The target is a single-stranded DNA-binding protein from Bacillota.

Target sequence: MINVFVVIGKVLEKPEMKETPNGTKHTTLLLNVERGFRNSEGVYEYDQIAVEVWRASAETVVDYCKVGDMMGIKGRIQSRTYQSQEGNAFINYDMIAEKVDFLSYK

Starting nanobody, numbered sequentially along the chain: QLQLVESGGGLVQAGGSMRLSCAASGSLIKYLVGWHRQAPGKQRELVAAIRLGVTDIDDSVKGRFTISRDNTKNTVYLQMNSLKVEDTAVYYCAEIDLAGWGLYVYWGQGTQVTVSS

This is the structural model for those sequences.
Amino acid sequence: MINVFVVIGKVLEKPEMKETPNGTKHTTLLLNVERGFRNSEGVYEYDQIAVEVWRASAETVVDYCKVGDMMGIKGRIQSRTYQSQEGNAFINYDMIAEKVDFLSYK
Amino acid sequence: QLQLVESGGGLVQAGGSMRLSCAASGSLIKYLVGWHRQAPGKQRELVAAIRLGVTDIDDSVKGRFTISRDNTKNTVYLQMNSLKVEDTAVYYCAEIDLAGWGLYVYWGQGTQVTVSS
């Protein structure tokens, strides 16, 4: 089945490395992504999009990403349900990077 | 590496209001942050969560509690209105792990909220 996202945006914050309890490395990459259209005032708006990056890709991102770098990300969307002990559910949608490209080389 | 410190609890009369604060050592905007509570003899439960300006509130407190974030102060707030005796609990702030693998940044000592009739 088809489950793909593609975003291009600028890094808003320096990513920091995290580890799961089992030692798996990951990071959250926060991107500012321009909308492809202007609002009623003729101004482009932006979406702040968080992308989860794992393992070797996380190491590369943490080592080399700087605020303002242009990044291209392709990946999948994953849902996660977090439940309270009383059975109430919180649903979160996560964007999981599968390919990370640095687009700012100058 | 993100450190979270809860504050703002205390004694309040039923029908009153109180605001809890969760101060962080760095930016919280990209993380899923939750307020939890634990009443005596009960298990800890998630009450409200926030990420990237999207909020979720447990049905039991919807309309009475709100969650918000001040990015300039790296602080997440839980505004509690129309408080009831059953809201009495220790309230905890934590980062909720993305994959459900239990990677919480901090479960400090919490802040006691006591609602008297």
């Amino acid at each position: 089945m088809i489950n793909v996202f593609v975003v291009i945006g600028k890094v808003l914050e320096k990513p920091e490395m995290k580890e799961t309890p089992n030692g798996t490395k990951h990071t959250t990459l926060l991107l500012n992504v321009e909308r492809g259209f202007r609002n009623s005032e003729g101004v482009y708006e932006y979406d702040q999009i968080a992308v989860e990056v794992w393992r070797a890709s996380a190491e590369t991102v943490v080592d080399y990403c700087k605020v303002g770098d242009m990044m291209g990300i392709k990946g999948r969307i994953q849902s996660r349900t977090y439940q309270s002990q009383e059975g109430n559910a919180f649903i979160n949608y996560d964007m999981i990077a599968e390919k990370v490209d640095f687009l700012s080389y100058k | 590496q993100l450190q979270l410190v809860e504050s703002g609890g205390g004694l309040v009369q039923a029908g009153g209001s109180m605001r809890l604060s969760c101060a962080a050592s760095g930016s919280l905007i990209k993380y899923l942050v939750g307020w939890h509570r634990q009443a005596p003899g009960k298990q800890r439960e998630l009450v409200a969560a926030i990420r990237l300006g999207v909020t979720d509130i447990d049905d039991s407190v919807k309309g009475r509690f709100t969650i918000s974030r001040d990015n300039t102060k790296n602080t997440v707030y839980l505004q509690m209105n129309s408080l009831k005796v059953e809201d009495t609990a220790v309230y905890y702030c934590a980062e909720i792990d993305l994959a459900g693998w239990g990677l919480y940044v901090y479960w400090g000592q919490g802040t006691q909220v006591t609602v008297s009739s």

All structures and binding effects here were computed, and none was measured in an experiment.

## Mutant 1: Y31E

The thing to know about Y31E is that it weakened the predicted interaction. Tyr31, in the binder's CDR1 loop, had rested against target Lys18. Glutamate could in principle pair with that lysine, but the mutant had no reliable binding pose, suggesting that charge was a poor substitute for the tyrosine.

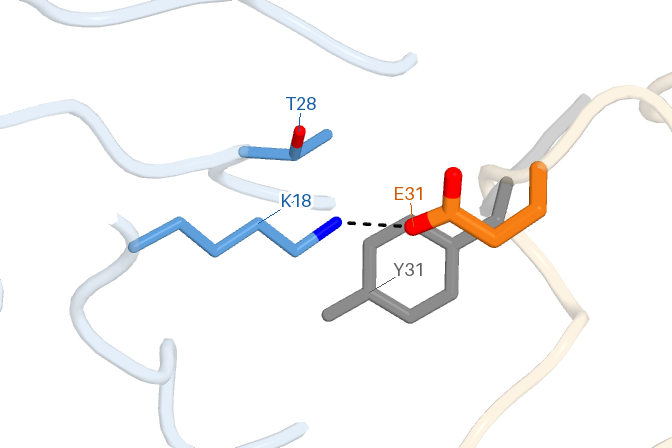
Y31E beside target Lys18 and Thr28, with the old side chain gray, the new one orange and target residues blue. Here and below, any dashes link polar atoms that lie close in one sampled model; a bond that most other predictions lack is treated as absent in the text.

## Mutant 2: L52F

The L52F variant was predicted to engage the target less strongly than the parent sequence did. Leu52 in CDR2 had only grazed target Leu30, Gln48 and Ala50. With phenylalanine the binder could not be placed confidently, perhaps because the rigid ring needed more room.

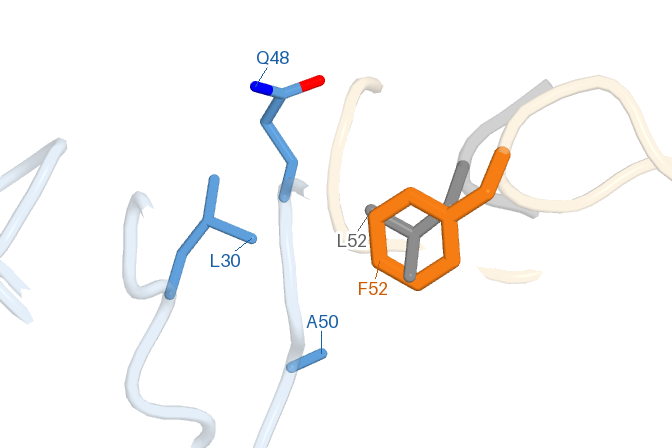
L52F near target Leu30, Gln48 and Ala50.

## Mutant 3: S27H, Y31Q, W101Q

Together, S27H, Y31Q and W101Q seemed to hurt modelled binding. Binder Ser27 had hydrogen-bonded to target Glu13, while Tyr31 and CDR3's Trp101 had lain against target Lys18 and Trp54, respectively. No convincing complex emerged. Losing two aromatic surfaces was a plausible cause, though no single mutation could be blamed.

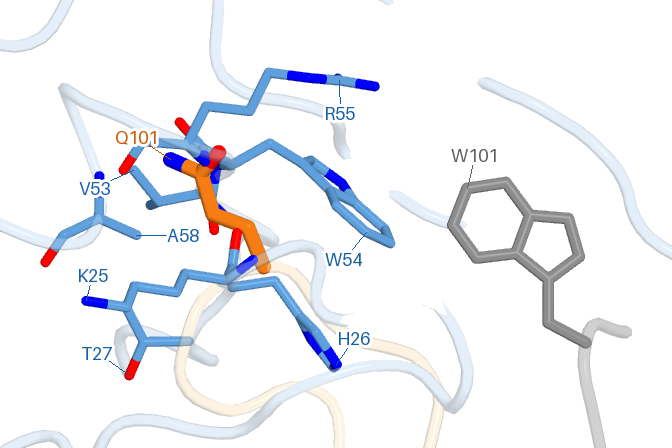
W101Q overlaid on the parent pose, near target His26, Trp54 and Arg55.

## Mutant 4: R51G

Introducing R51G brought a decline in predicted binding. Arg51 in CDR2 had formed salt bridges with Glu52 and Asp94 on the target's strands. Glycine has no side chain to offer this acidic patch, which may be why the pose became uncertain.

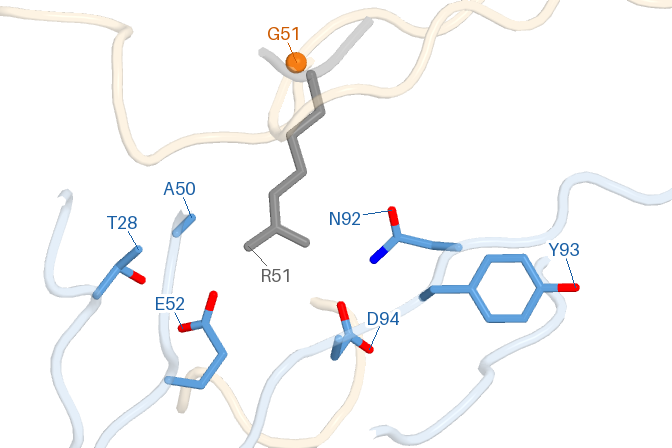
R51G overlaid on the parent pose, near target Glu52, Asn92 and Asp94.

## Mutant 5: Y104E

Here's the takeaway for Y104E: computed binding deteriorated. Tyr104 in CDR3 had made no consistent contact with the target, and the mutant lacked a trustworthy pose, so the contacts left this loss unexplained.

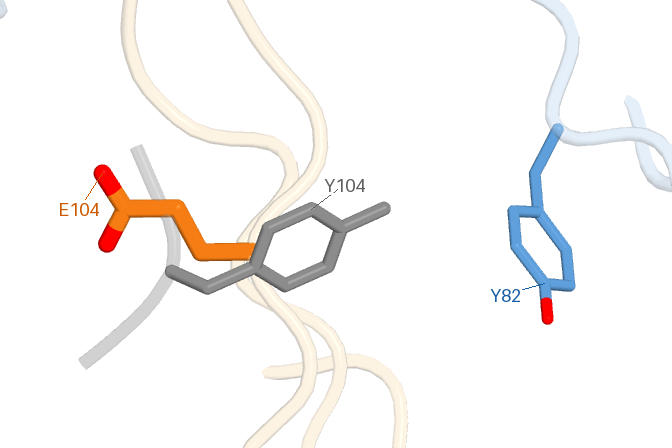
Y104E with target Tyr82.

## Mutant 6: L52V, D97Q, L103H

Combining L52V, D97Q and L103H weakened the predicted interaction. On the binder, Leu52 had touched the target only lightly, Leu103 had no regular partner, and Asp97 had made a backbone hydrogen bond to target Arg80. The CDR3 mutations might have disturbed that loop's shape, but without a dependable model the cause stayed open.

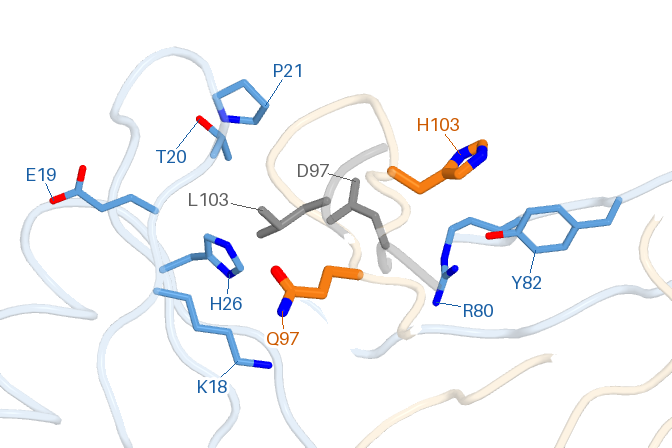
D97Q and L103H near target Lys18, His26, Arg80 and Tyr82.

## Mutant 7: L103I

The L103I variant was predicted to engage the target far more strongly than the parent sequence did. Where leucine had found no lasting contact, Ile103 packed against target Tyr82. Isoleucine branches closer to the backbone, which may have helped seat CDR3 against that ring.

Elsewhere, binder Gln1 gained a hydrogen bond to the backbone of target Glu19, and target Glu16 picked up a salt bridge from binder Lys30 and a hydrogen bond from binder Tyr31. Framework Leu46 lost its contact with target Phe90. This mutant became the parent sequence.

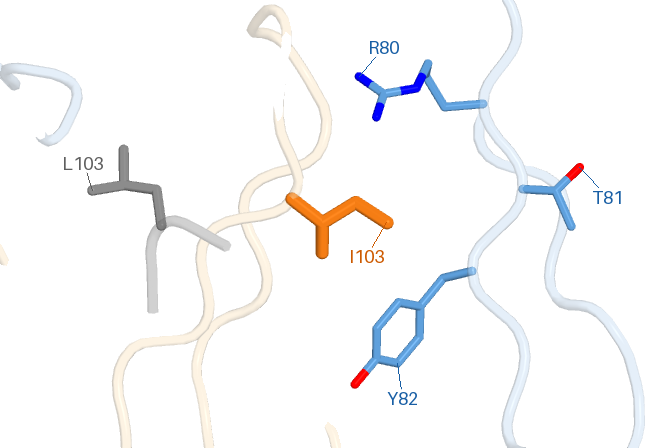
L103I near target Arg80, Thr81 and Tyr82, with the old binder overlaid on the new pose.

## Mutant 8: I96R, L98I, Y104M

The I96R, L98I and Y104M mutations seemed to hurt predicted binding badly. All three CDR3 positions had supplied packing: Ile96 against target Tyr82, Leu98 against target Arg80, Tyr82 and Asn92, and Tyr104, by now, against target Pro21. The mutant could not be positioned reliably. Adding a charge while reshaping this surface probably spoiled the fit.

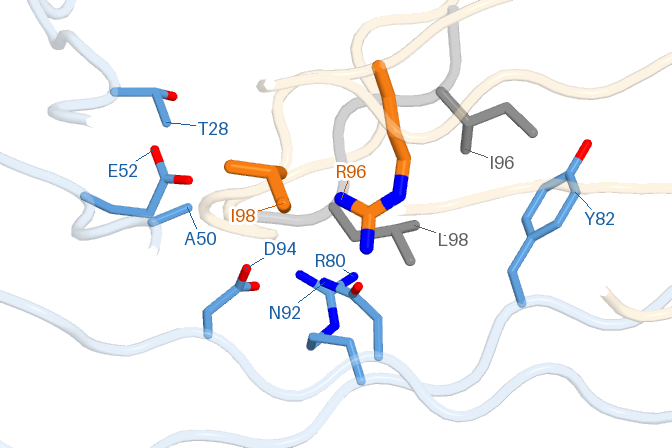
L98I and I96R overlaid on the parent pose, near target Arg80, Tyr82 and Asn92.

## Mutant 9: I57Y, A99S, Y104E

With I57Y, A99S and Y104E came a steep decline in computed binding. Binder Ile57 had brushed target Asn88, Ala99 had nestled against target Glu52 and Trp54, and Tyr104 had covered target Pro21. No clear pose remained. Making two packing residues more polar may have contributed, and Y104E had already fared poorly alone in the starting design.

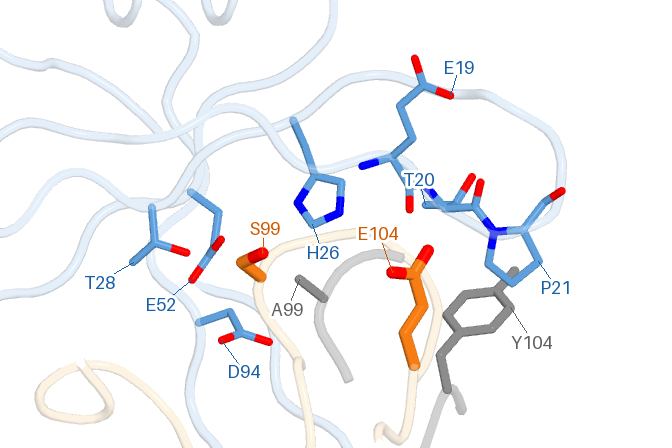
A99S and Y104E overlaid on the parent pose, near target Pro21, His26 and Glu52.

## Mutant 10: E95R

The takeaway for E95R was that predicted binding deteriorated sharply. Glu95 in CDR3 had formed a salt bridge with target Lys18. Arginine put a positive charge in its place, a likely reason the mutant had no well-defined pose.

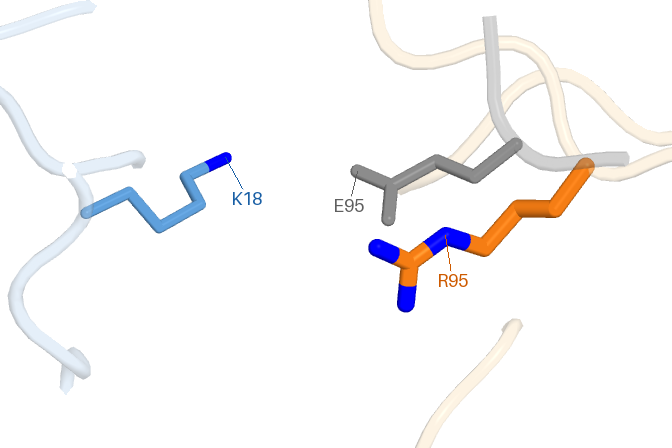
E95R beside target Lys18.

## Mutant 11: D56M

The thing to know about D56M is that it strengthened the modelled interaction. Asp56 in CDR2 had sat against target Phe90. Met56 leaned on target Asn88 instead, and binder Arg51 gained packing on Phe90. Removing a charge from beside an aromatic ring may have suited this patch. D56M joined L103I in the parent sequence.

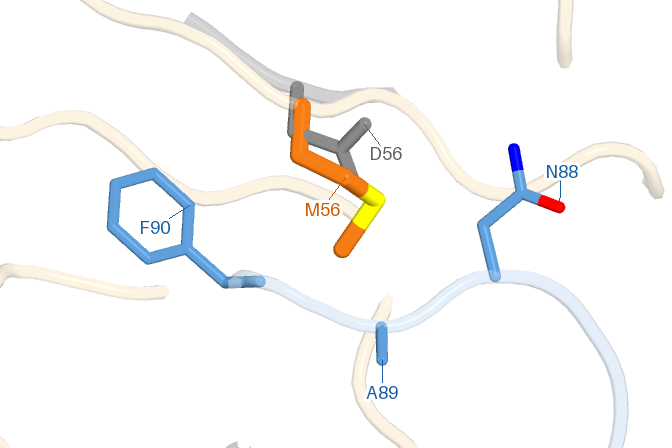
D56M near target Asn88, Ala89 and Phe90.

## Mutant 12: R51K, D97E, A99P

The variant carrying R51K, D97E and A99P was predicted to engage the target more strongly than the parent sequence did. Binder Lys51 kept arginine's contacts with target Phe90, Asn92 and Asp94, apart from the packing on Asn92, but gave up the salt bridge to target Glu52. Binder Glu97, like the aspartate just before it, paired with target Lys18 and hydrogen-bonded to target His26.

Binder Pro99 stayed against target Trp54, left Glu52 and made a backbone hydrogen bond to target Arg80, while binder Gly100 lost one. Binder Trp101 gained packing on target Thr24 and Trp54, as did binder Gln1 on target Lys18. Proline may have steadied CDR3, but the credit could not be divided. All three mutations were carried forward.

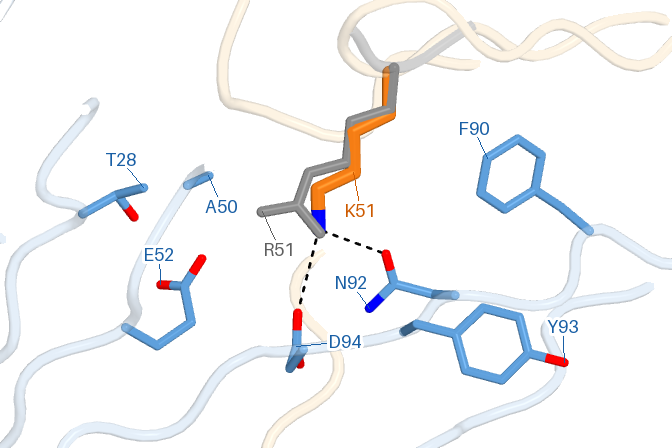
R51K near target Glu52, Phe90, Asn92 and Asp94.

## Mutant 13: S27E, I96A, Y104F

The combination of S27E, I96A and Y104F seemed to hurt computed binding severely, leaving no credible pose. Binder Ser27 had hydrogen-bonded to target Glu13, which a glutamate might repel. Alanine offered less surface than Ile96 had presented to target Tyr82, and position 104, which had packed on target Thr20 and Pro21, lost its hydroxyl. Any of these could have contributed.

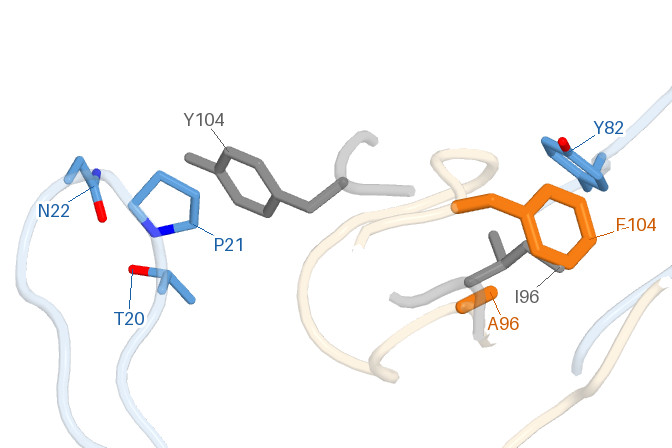
Y104F and I96A overlaid on the parent pose, near target Thr20, Pro21 and Tyr82.

## Mutant 14: K30I, K51Y, L98W

Introducing K30I, K51Y and L98W produced a large decline in predicted binding. Binder Lys30 and Lys51 had formed salt bridges with target Glu13 and Asp94, respectively, and Leu98 had fitted among target Arg80, Tyr82 and Asn92. The mutant's placement was uncertain, possibly because both charges were gone and tryptophan was too bulky.

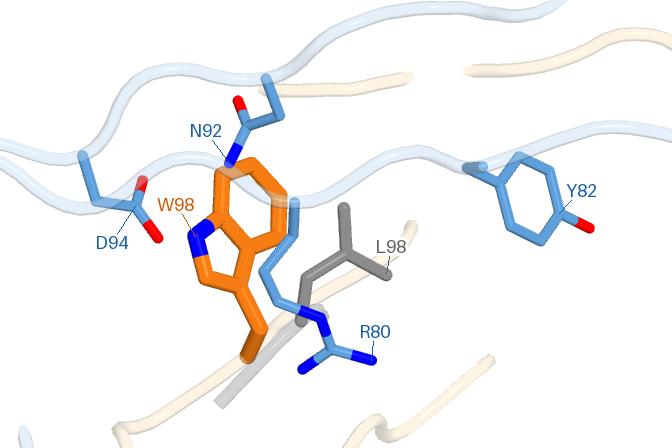
L98W overlaid on the parent pose, near target Arg80, Tyr82, Asn92 and Asp94.

## Mutant 15: G53A, W101G, I103E

Here's the takeaway for G53A, W101G and I103E: modelled binding deteriorated. Binder position 53 had no stable contact either way, while Gly101 lost tryptophan's packing on target Thr24 and Trp54. Glu103 stayed against target Tyr82, adding a hydrogen bond to it and a salt bridge to target Arg80.

Among other shifts, binder Leu32 moved from target Phe90 to Tyr82, and binder His36 lost its hydrogen bond to that tyrosine. The new polar contacts apparently did not make up for the losses.

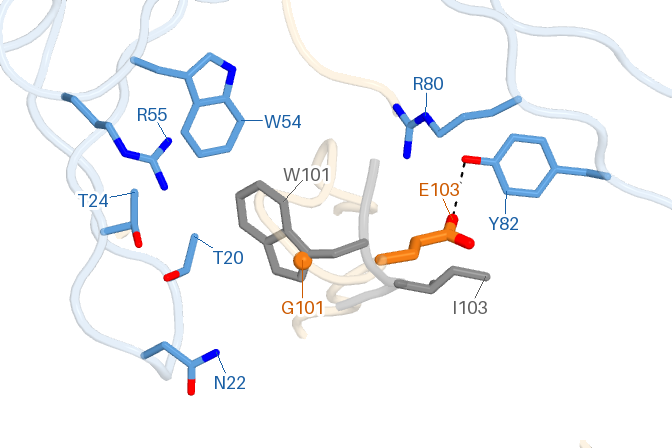
W101G and I103E near target Thr24, Trp54, Arg80 and Tyr82.

## Mutant 16: Y31F

The thing to know about Y31F is that it greatly weakened the predicted interaction. Binder Phe31 still packed against target Lys18, although binder Val105 lost contact with target Tyr82. The result suggested a role for the missing hydroxyl, but the contacts did not explain so large a drop.

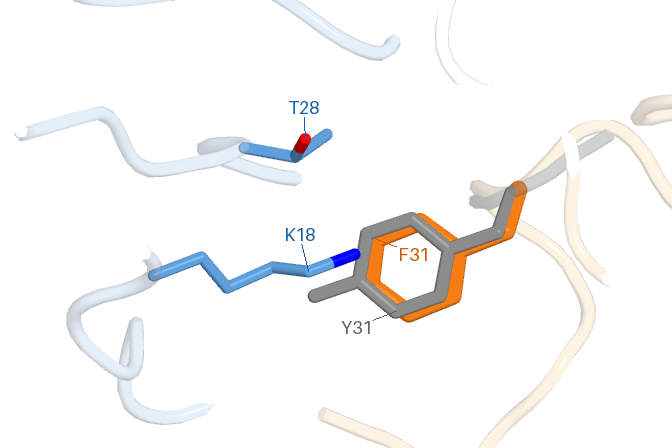
Y31F beside target Lys18 and Thr28.

## Mutant 17: L98T

The L98T variant was predicted to engage the target about as strongly as the parent sequence did. Binder Leu98 had packed against target Arg80, Tyr82 and Asn92. Threonine kept the Arg80 contact, hydrogen-bonded to target Asn92 and Asp94, and made a backbone hydrogen bond to target Gln78, while binder Gly102 lost its bond to Arg80. Polar contacts seemed to offset the lost packing, and the parent sequence kept leucine.

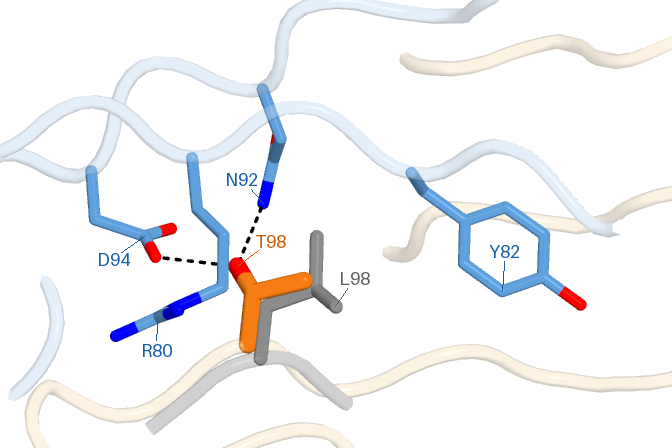
L98T among target Arg80, Tyr82, Asn92 and Asp94.

## Mutant 18: E95R

Tried in the updated parent sequence, E95R again seemed to hurt predicted binding. The salt bridge to target Lys18 disappeared, and Arg95 found no regular partner. Binder Gln1 also lost contacts with target Lys18 and Glu19, and binder Leu98 came away from target Tyr82. New contacts from CDR1 apparently could not compensate.

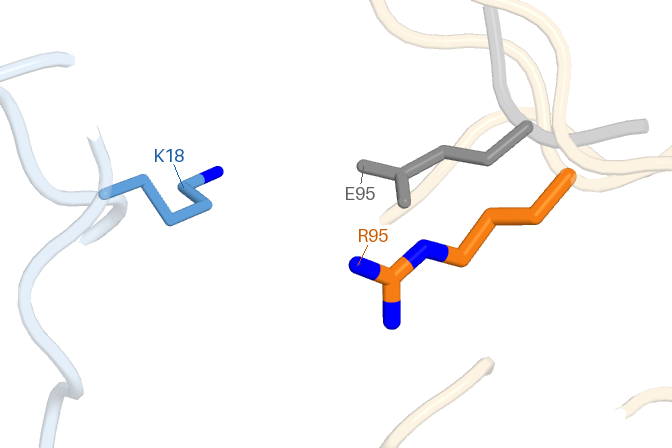
E95R with target Lys18.

## Mutant 19: E95D

Introducing E95D led to a steep decline in computed binding. Aspartate kept the negative charge but lost the salt bridge to target Lys18, and binder Gln1 and Leu98 shed the same contacts as with arginine. Being one carbon shorter, it probably could not reach the lysine, implying that length mattered along with charge.

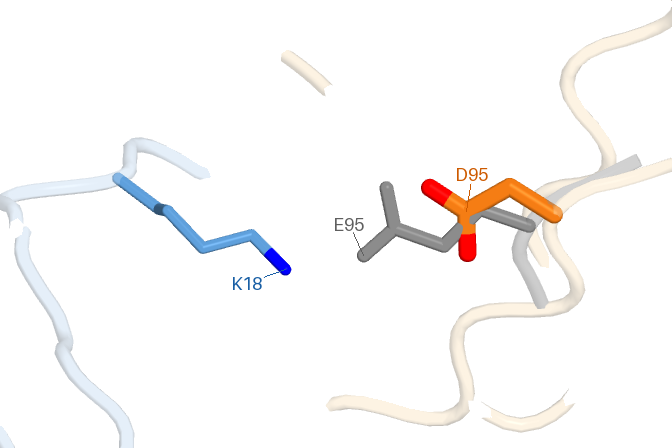
E95D beside target Lys18.

## What this target wants

The best design was mutant 12, which carried R51K, D56M, D97E, A99P and L103I and was predicted to bind far better than the starting nanobody.

Final sequence: QLQLVESGGGLVQAGGSMRLSCAASGSLIKYLVGWHRQAPGKQRELVAAIKLGVTMIDDSVKGRFTISRDNTKNTVYLQMNSLKVEDTAVYYCAEIELPGWGIYVYWGQGTQVTVSS

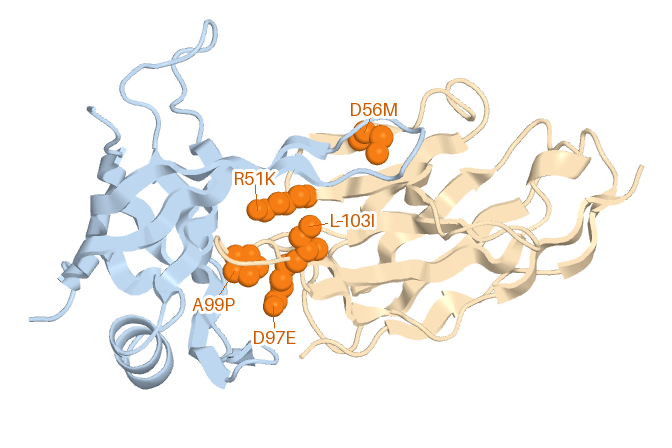
The final complex, with the target pale blue, the binder pale orange and side chains that differ from the start shown as orange spheres.

The predictions favored a binder that covered the target's exposed aromatic rings with closely fitting, mostly nonpolar side chains. Target Tyr82 was met by binder Ile96, Leu98, Ile103 and Val105, with isoleucine much preferred to leucine at 103. Target Trp54 was met by binder Pro99 and Trp101, and target Phe90 by binder Leu32, Ala49, Lys51 and Val54. Methionine beat aspartate at binder position 56, and position 98 tolerated a hydrogen-bonding threonine.

Around that packing, the predictions favored complementary charges with enough reach. Binder Glu95 and Glu97 paired with target Lys18, binder Lys30 with target Glu13, and a positive residue at 51 with target Asp94. Tyrosine was the best residue tried at binder position 31.

The single mutations to avoid, by these predictions, were shortening Glu95 or reversing its charge, replacing Tyr31 even with phenylalanine, stripping position 51 to glycine, and putting phenylalanine at 52 or glutamate at 104. Mutants that trimmed Ile96 or Trp101 also fared worse, though those mutations were only tried alongside others.